# Tuning a helical minibinder against a TrmB-domain protein

The target is a transcription regulator TrmB N-terminal domain-containing protein from Candidatus Pacearchaeota, and this sequence may be just one domain of it: MILKQDLVKRIKDHFNLNIYETKVWLALLSKGLASAGEIAEISGVPRSRTYDVLESLEKRGFAIVRIGKPVKYISVKPTEVIEKMKSETLSSAQEKVKSLGDLKGTQEYTELEELHNTGISPIKAHDITGSLKGRSNILAKMRELLDNSEREVLICTSISDFEDKSRILLPSIEKLLKDNKKVRLALSGNQDKIKKLSSKFNLKVKSVDSNARLFISDKTQALMMITPEQSEEEIGVWLSAPFFTESLSHILEKTIKN

The starting design is an 81-residue minibinder: DDLEEEIKELDKDAEKFLKSALKFISAALEIIKNNKDNGDTKEAIIIIAAIAAYVIQFLEAYKKTKAKLLKKIKKDKDKDD

Backbone model:
Amino acid sequence: MILKQDLVKRIKDHFNLNIYETKVWLALLSKGLASAGEIAEISGVPRSRTYDVLESLEKRGFAIVRIGKPVKYISVKPTEVIEKMKSETLSSAQEKVKSLGDLKGTQEYTELEELHNTGISPIKAHDITGSLKGRSNILAKMRELLDNSEREVLICTSISDFEDKSRILLPSIEKLLKDNKKVRLALSGNQDKIKKLSSKFNLKVKSVDSNARLFISDKTQALMMITPEQSEEEIGVWLSAPFFTESLSHILEKTIKN
Amino acid sequence: DDLEEEIKELDKDAEKFLKSALKFISAALEIIKNNKDNGDTKEAIIIIAAIAAYVIQFLEAYKKTKAKLLKKIKKDKDKDD
Repeated sequence: MILKQDLVKRIKDHFNLNIYETKVWLALLSKGLASAGEIAEISGVPRSRTYDVLESLEKRGFAIVRIGKPVKYISVKPTEVIEKMKSETLSSAQEKVKSLGDLKGTQEYTELEELHNTGISPIKAHDITGSLKGRSNILAKMRELLDNSEREVLICTSISDFEDKSRILLPSIEKLLKDNKKVRLALSGNQDKIKKLSSKFNLKVKSVDSNARLFISDKTQALMMITPEQSEEEIGVWLSAPFFTESLSHILEKTIKN
Repeated sequence: DDLEEEIKELDKDAEKFLKSALKFISAALEIIKNNKDNGDTKEAIIIIAAIAAYVIQFLEAYKKTKAKLLKKIKKDKDKDD
């Protein structure tokens, strides 16, 4: 049987195989049952490599070994290989998620935090501020800012912007309130929607006449949006600069109370 | 007296905010001075623009808040006379 090189390349990537593994597996599929010698002839893979490859394929579920003289290999149906690969991928992903979840309790994580806290930056302003482009990056930073808050959050934005980002904002606010942390909302826009939100969280939401879109955590970190709400690409600036964010928080609080 | 103290604290907070904003803008300007590529310069300009825009907004809010408090004090003094 002649193995087509374009088929080998297409199959190789789908099944996470190298060239030799793919050639051997296709040769085995063509025969159904074969010795390593027969597979080496069909695949064109050197006989010494063919033994190792067949053993690897058997371990990974692409082939079944039949004990005998000579030892032979039976091909596994491609559908069964696919189902096994799907199950192993899911199991591996679940295991990785668990491992990442447990990482915070490890010495390695402590060392990573120390590197971040002592990281070397060639430019001082980049350590304490940066720009963010795009909805995904802004939402990720917003979630980080709110979820890592230790004491308080101040959100100043429109009710429409709040609703647009509610998949991040609502769970984070609920978690903050459950943990007895202070949440302050200063919202502009539709008064009926603002009243509904105020009732939902049992919070006094200040109604403001402002275009500001500002998210402040612990008076030490902030996300400031600079593009209009309906921009195709959102741009914001994050700040981790207590000398500035504390003063911003204080002046904002004084002007909102009125 | 309560209103006068509130104005004094408002002025103090506005002064601190302005000083911190200038410090932050100065840090961003150092990026431009030391910049080896256009990416860092563009980011520094964005940061400066954002800080300047919010300084303007909060200075306007500060002026409005202070004007309301001053008007209230004058009204109270006129009634006492």

The site centers on a target helix carrying Phe243, Phe244, Ser247, Leu248, Ile251 and Lys254. Beside it lie strands bearing Thr129, Ser131, Leu214, Met224 and Val237. The binder's helix 1 runs along the target helix, while its helix 2 also reaches across the strands.

Every structure and outcome here is computed rather than measured. Each mutant is built on, and compared with, the best design so far, which we call the working design.

## 1. E60K

The computed result for E60K is weaker binding. Position 60, on the binder's helix 2, makes no lasting contact with the target as either glutamate or lysine, so the contacts don't explain the drop. Glu60 stays.

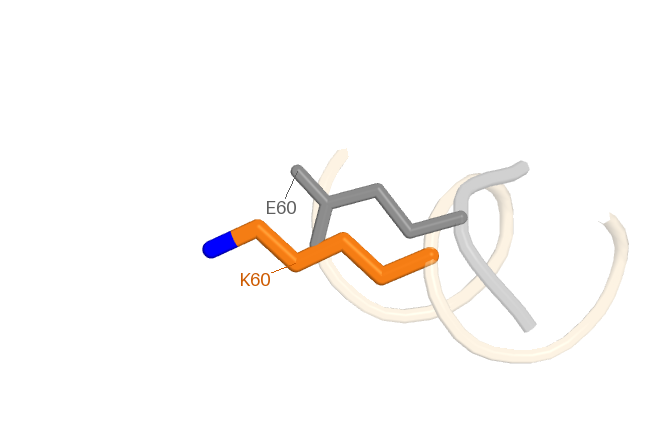
E60K, with the old side chain in gray and the new in orange; target residues, blue in these close-ups, are too distant to appear here. Dashes in these pictures mark polar contacts in a single prediction; the text counts only contacts that most of the models share.

## 2. F17W/D40Y/Y54L/A61T

For this binder, F17W/D40Y/Y54L/A61T is predicted to hinder binding severely. The mutant has no reliable docked structure, so only the old contacts can guide us.

The binder's Phe17, on helix 1, sits against the target's Phe244, Ser247, Leu248 and Ile251, where tryptophan may be too bulky. On helix 2, Tyr54 rests on the target's Ala212, Leu214 and Met224 and hydrogen-bonds to the backbone of Arg213 and Met225, which a leucine side chain cannot do. Binder residues Asp40 and Ala61 meet less of the target. No single substitution can be blamed, and all are discarded.

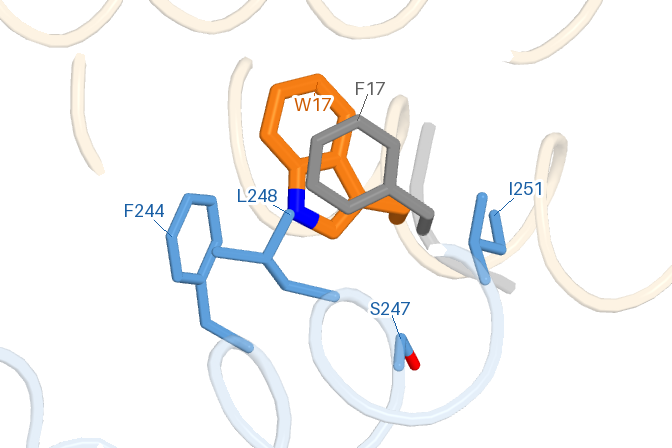
F17W beside the target's Phe244, Ser247, Leu248 and Ile251.

## 3. A21G

Should A21G be adopted, the target is expected to be held much more tightly. The binder's Ala21, on helix 1, presses against the target's Phe244, whereas glycine only grazes it. Elsewhere, the binder's Ile51 gains contact with the target's Leu239 and Phe58 with Ala212, while Glu43 stops packing against Ser131.

Glycine usually costs a helix some stability, but removing a methyl group here may let the binder settle more comfortably around the Phe244 ring. This becomes the working design.

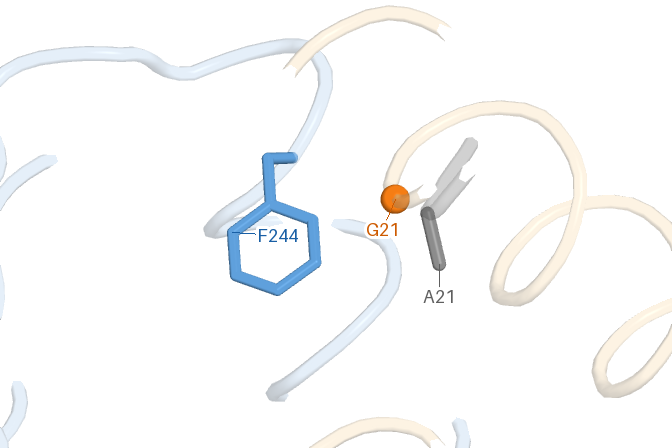
A21G next to the target's Phe244.

## 4. F17E/F24E/Y54H/T65I

The F17E/F24E/Y54H/T65I mutant's predicted affinity falls sharply, and its position on the target becomes uncertain. The binder's Phe17 and Phe24 both cover greasy surface around the target's Phe244, and burying glutamates there would probably be costly. Histidine may also be too short for Tyr54's backbone hydrogen bonds, while the binder's Thr65 only skims the site. The working design stands.

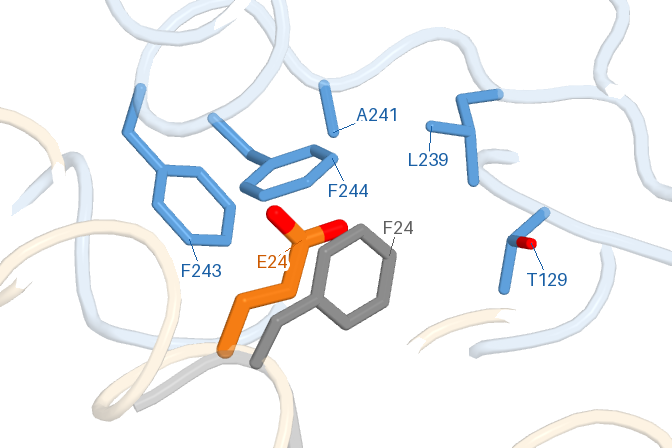
F24E, laid onto the earlier design's pose, with the target's Thr129, Leu239, Ala241, Phe243 and Phe244.

## 5. E9Q/F17N/S20M/E43H

With E9Q/F17N/S20M/E43H, the modelled association deteriorates badly, leaving no trustworthy pose. Asparagine puts a small polar group in place of the binder's Phe17. Methionine may crowd the spot where Ser20 meets the target's Phe243 and Phe244 and hydrogen-bonds to Ser247. The mutant also replaces Glu43, which hydrogen-bonds to the target's Ser131, and Glu9, which brushes its Lys254. These effects can't be separated, and none of the substitutions is kept.

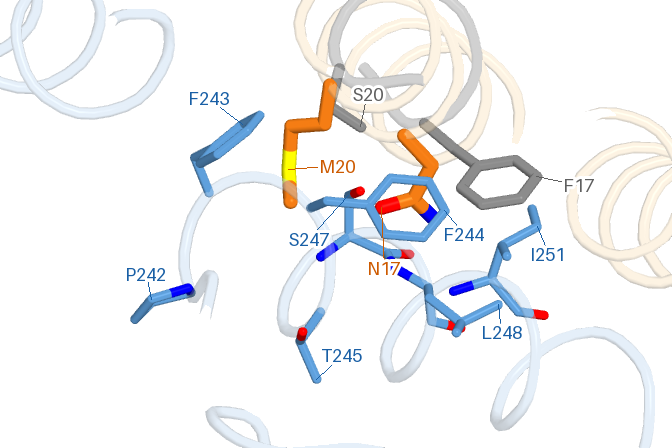
F17N and S20M, laid onto the earlier design's pose, near target residues including Phe243, Phe244, Ser247 and Ile251.

## 6. K23T/E43Q/I47W/Q57N

Computed binding for K23T/E43Q/I47W/Q57N is much weaker. The binder's Gln43 preserves the hydrogen bonds to the target's Ser131, and Trp47 meets Thr129 and Val237 just as isoleucine does. Asn57 trades packing on Ala212 for a hydrogen bond to Ser210, and Thr23 grazes Phe243.

The binder's Ala50, however, loses the target's Ile226. The large tryptophan might be propping helix 2 away from the strands, though these modest shifts don't fully explain the loss. We set this mutant aside.

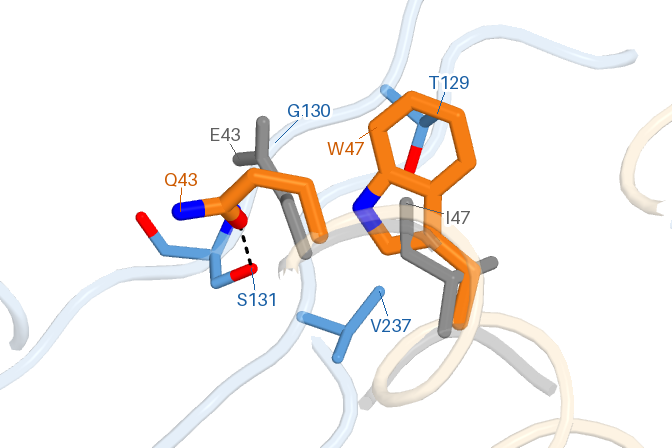
I47W and E43Q with the target's Thr129, Gly130, Ser131 and Val237.

## 7. A49I

A49I is predicted to be roughly binding-neutral. Neither side chain at this helix 2 position steadily engages the target, so the added bulk has nothing to grip. A hydrogen bond from the binder's Glu43 to the target's Ser131 disappears at little apparent cost. Ala49 remains.

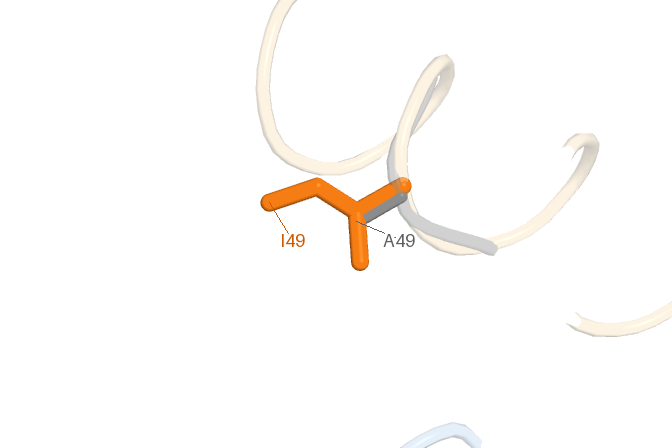
A49I, with no target residue near enough to draw.

## 8. A14L/F17L/A61F/D76E

If A14L/F17L/A61F/D76E is adopted, the target should be held more tightly, according to the prediction. The binder's Ala61 touches only the target's Thr255, but Phe61 also reaches Cys156, Val208 and Ser210, plausibly filling an unused hollow. Leu17 keeps phenylalanine's hydrophobic partners and adds a backbone hydrogen bond to the target's Ser247. Leu14, like the alanine before it, only brushes Ile251, and position 76 stays clear of the target.

Elsewhere, the binder's Glu6 gains a salt bridge to Lys257 and a hydrogen bond to Asn258, and its Asp13 bonds to His250. In exchange, Ser20 loses its bond to the target's Ser247, Phe24 leaves Phe243, and Ile51 leaves Leu239. The credit belongs to the whole set, which joins A21G in the working design.

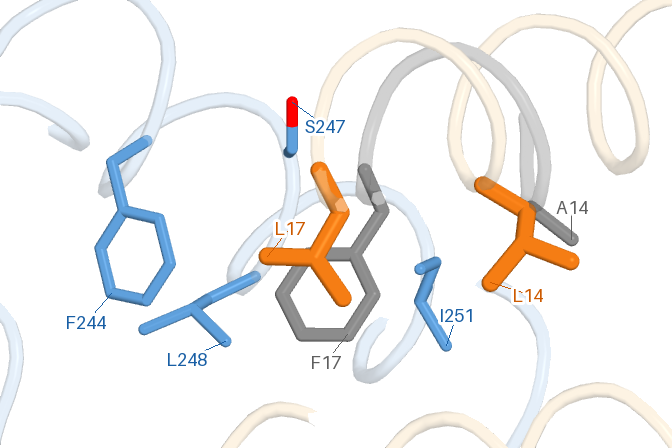
F17L and A14L beside the target's Phe244, Ser247, Leu248 and Ile251.

## 9. F24M/E43S/Y54K/T65S

Predicted affinity decreases for F24M/E43S/Y54K/T65S. The binder's Lys54 reaches the target's Met224, Leu248 and Ala212 backbone, but gives up tyrosine's contact with Leu214 and its bonds to Arg213 and Met225. A charge in such greasy surroundings is a plausible liability.

Met24 keeps phenylalanine's partners, while Ser43 and Ser65 each retain a hydrogen bond but lose packing. The binder's Glu6 also lets go of Lys257 and Asn258. Nothing carries forward.

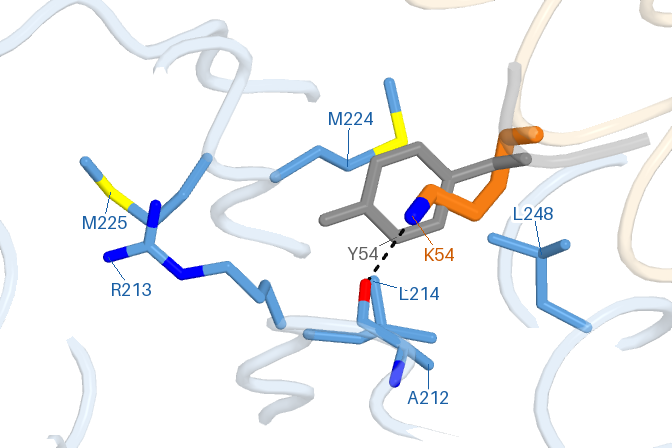
Y54K among the target's Ala212, Arg213, Leu214, Met224, Met225 and Leu248.

## 10. E60K

With E60K on the current working design, the modelled association seems to hold. The binder's residue 60 again has no stable partner on the target. The earlier penalty may depend on the surrounding sequence or reflect variation between predictions. Glu60 is retained.

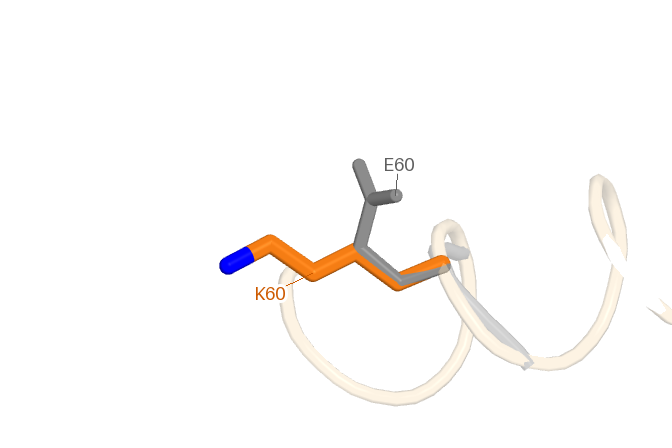
E60K, again with no target residue within drawing range.

## 11. K16Q

The calculation for K16Q gives essentially unaltered binding. The binder's Lys16, on helix 1, lies against the target's Phe243 and Ser247 and forms a salt bridge with Glu246. Glutamine keeps the packing and hydrogen-bonds to Glu246 and the Phe243 backbone, which suggests that a neutral polar group serves about as well as a charge. Lys16 stays.

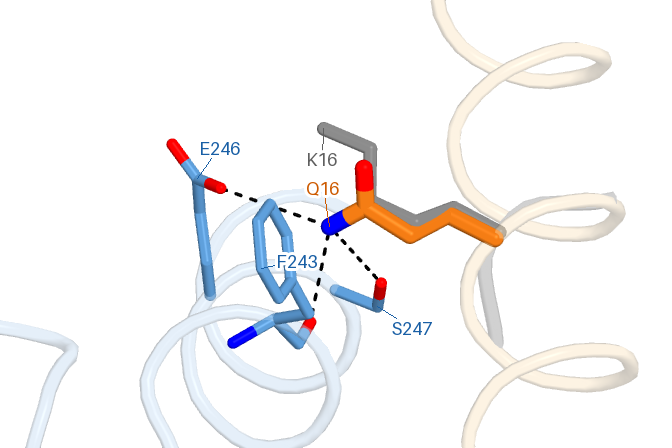
K16Q with the target's Phe243, Glu246 and Ser247.

## 12. L10D/S20K/F24V/F61Y

L10D/S20K/F24V/F61Y is expected to hinder binding greatly, and no dependable complex emerges. Aspartate replaces the binder's Leu10, which leans on the target's Lys254. Lysine puts a long, charged chain against Phe243 and Phe244, and valine shortens the reach of position 24. Tyrosine adds a hydroxyl that the hollow around the target's Cys156 and Val208 may not accommodate. Any of these could contribute, and all are dropped.

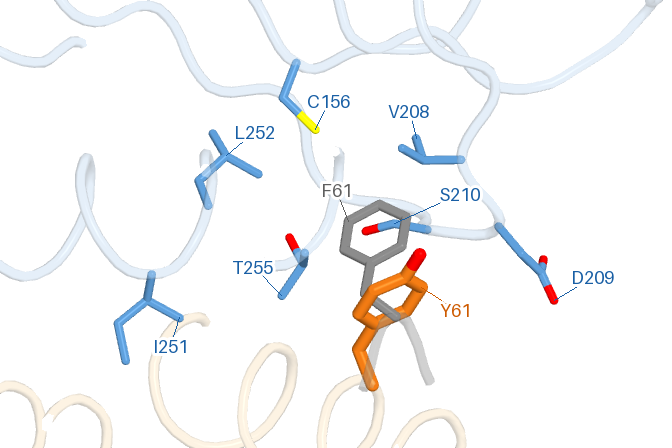
F61Y near target residues including Cys156, Val208, Ser210 and Thr255.

## 13. F24Y/E43I/I51V/Q57T

Should F24Y/E43I/I51V/Q57T be adopted, the predicted hold on the target would be about equally tight. The binder's Tyr24 keeps the target's Ala241 and swaps Phe244 for Leu239, while Val51 still meets Phe244. Ile43 and Thr57 give up hydrogen bonds to the target's Ser131 and Ser210, respectively. Those bonds may be worth little, though gains and losses could be cancelling. The working design is unchanged.

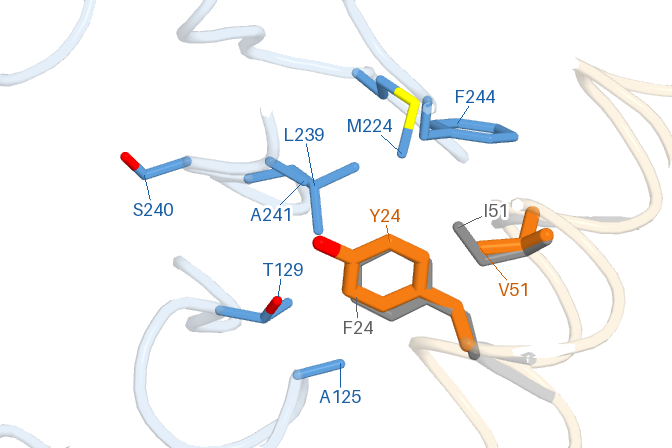
F24Y and I51V near target residues including Met224, Leu239, Ala241 and Phe244.

## 14. E43T

The E43T mutant's computed affinity is roughly maintained. The binder's Glu43 lies on the target's Gly130 and Ser131 and hydrogen-bonds to the latter, which the shorter threonine scarcely reaches. The binder's Ile46 meanwhile picks up Ile226. This single substitution suggests that the Ser131 bonds are dispensable, but with no gain, Glu43 stays.

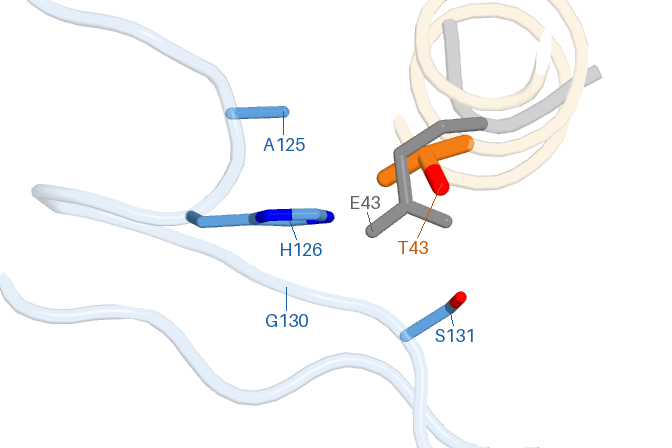
E43T with the target's Ala125, His126, Gly130 and Ser131.

## 15. F24Y/I46G/I47V/I51Q

With F24Y/I46G/I47V/I51Q, the predicted association worsens dramatically. The binder's Tyr24, tolerated in mutant 13, keeps phenylalanine's contacts and adds a hydrogen bond to the target's Asp127. Val47 still meets Thr129.

Suspicion falls more on Gly46, which loses the packing against Ser131 and may loosen helix 2, and on Gln51, which sets a polar amide against the target's Phe244. The binder's Glu43 also loses a bond to Ser131. No substitution is isolated, and the mutant is rejected.

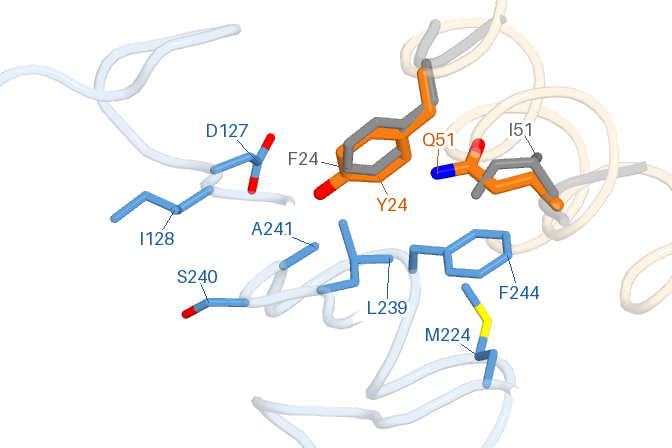
F24Y and I51Q near target residues including Asp127, Leu239, Ala241 and Phe244.

## What this target wants

The best design is mutant 8, which carries A14L/F17L/A21G/A61F/D76E and is predicted to bind far better than the start: DDLEEEIKELDKDLEKLLKSGLKFISAALEIIKNNKDNGDTKEAIIIIAAIAAYVIQFLEFYKKTKAKLLKKIKKEKDKDD

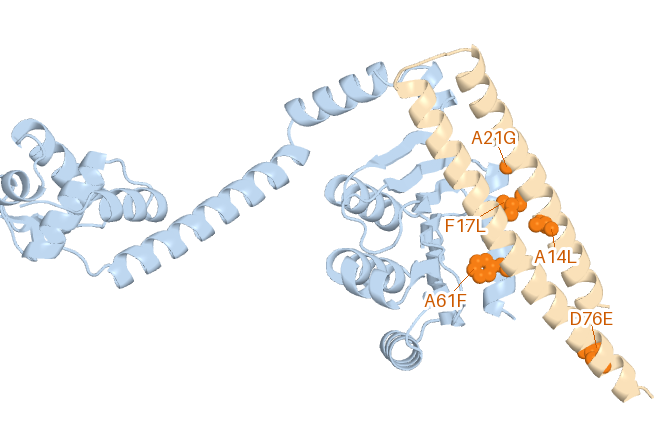
The final complex, with the target in pale blue, the binder in pale orange and the side chains that differ from the start as orange spheres.

The predictions favor a close hydrophobic fit around the target's Phe244. On the binder, that means leucine or phenylalanine at 17, an aromatic ring at 24, isoleucine or valine at 51, and a small residue at 20. Glycine at 21 is the one substitution that improves predicted binding on its own.

Along helix 2, the favored design keeps Ile46, Ile47 and Ala50 against the target's strands and nearby loop. Tyr54 combines packing with backbone hydrogen bonds, Phe58 covers the target's Leu214, Leu248 and Leu252, and Phe61 reaches toward Cys156 and Val208. Acidic binder residues at 6, 9 and 13 complement the target's Lys254 and Lys257, while positions 16, 43 and 49 look more forgiving.

The predictions argue against charged or polar replacements in the hydrophobic center, losing Tyr54, tryptophan at 17 or 47, long side chains at 20, and glycine at 46. Each of these appears only alongside other substitutions, so the individual warnings remain inferences.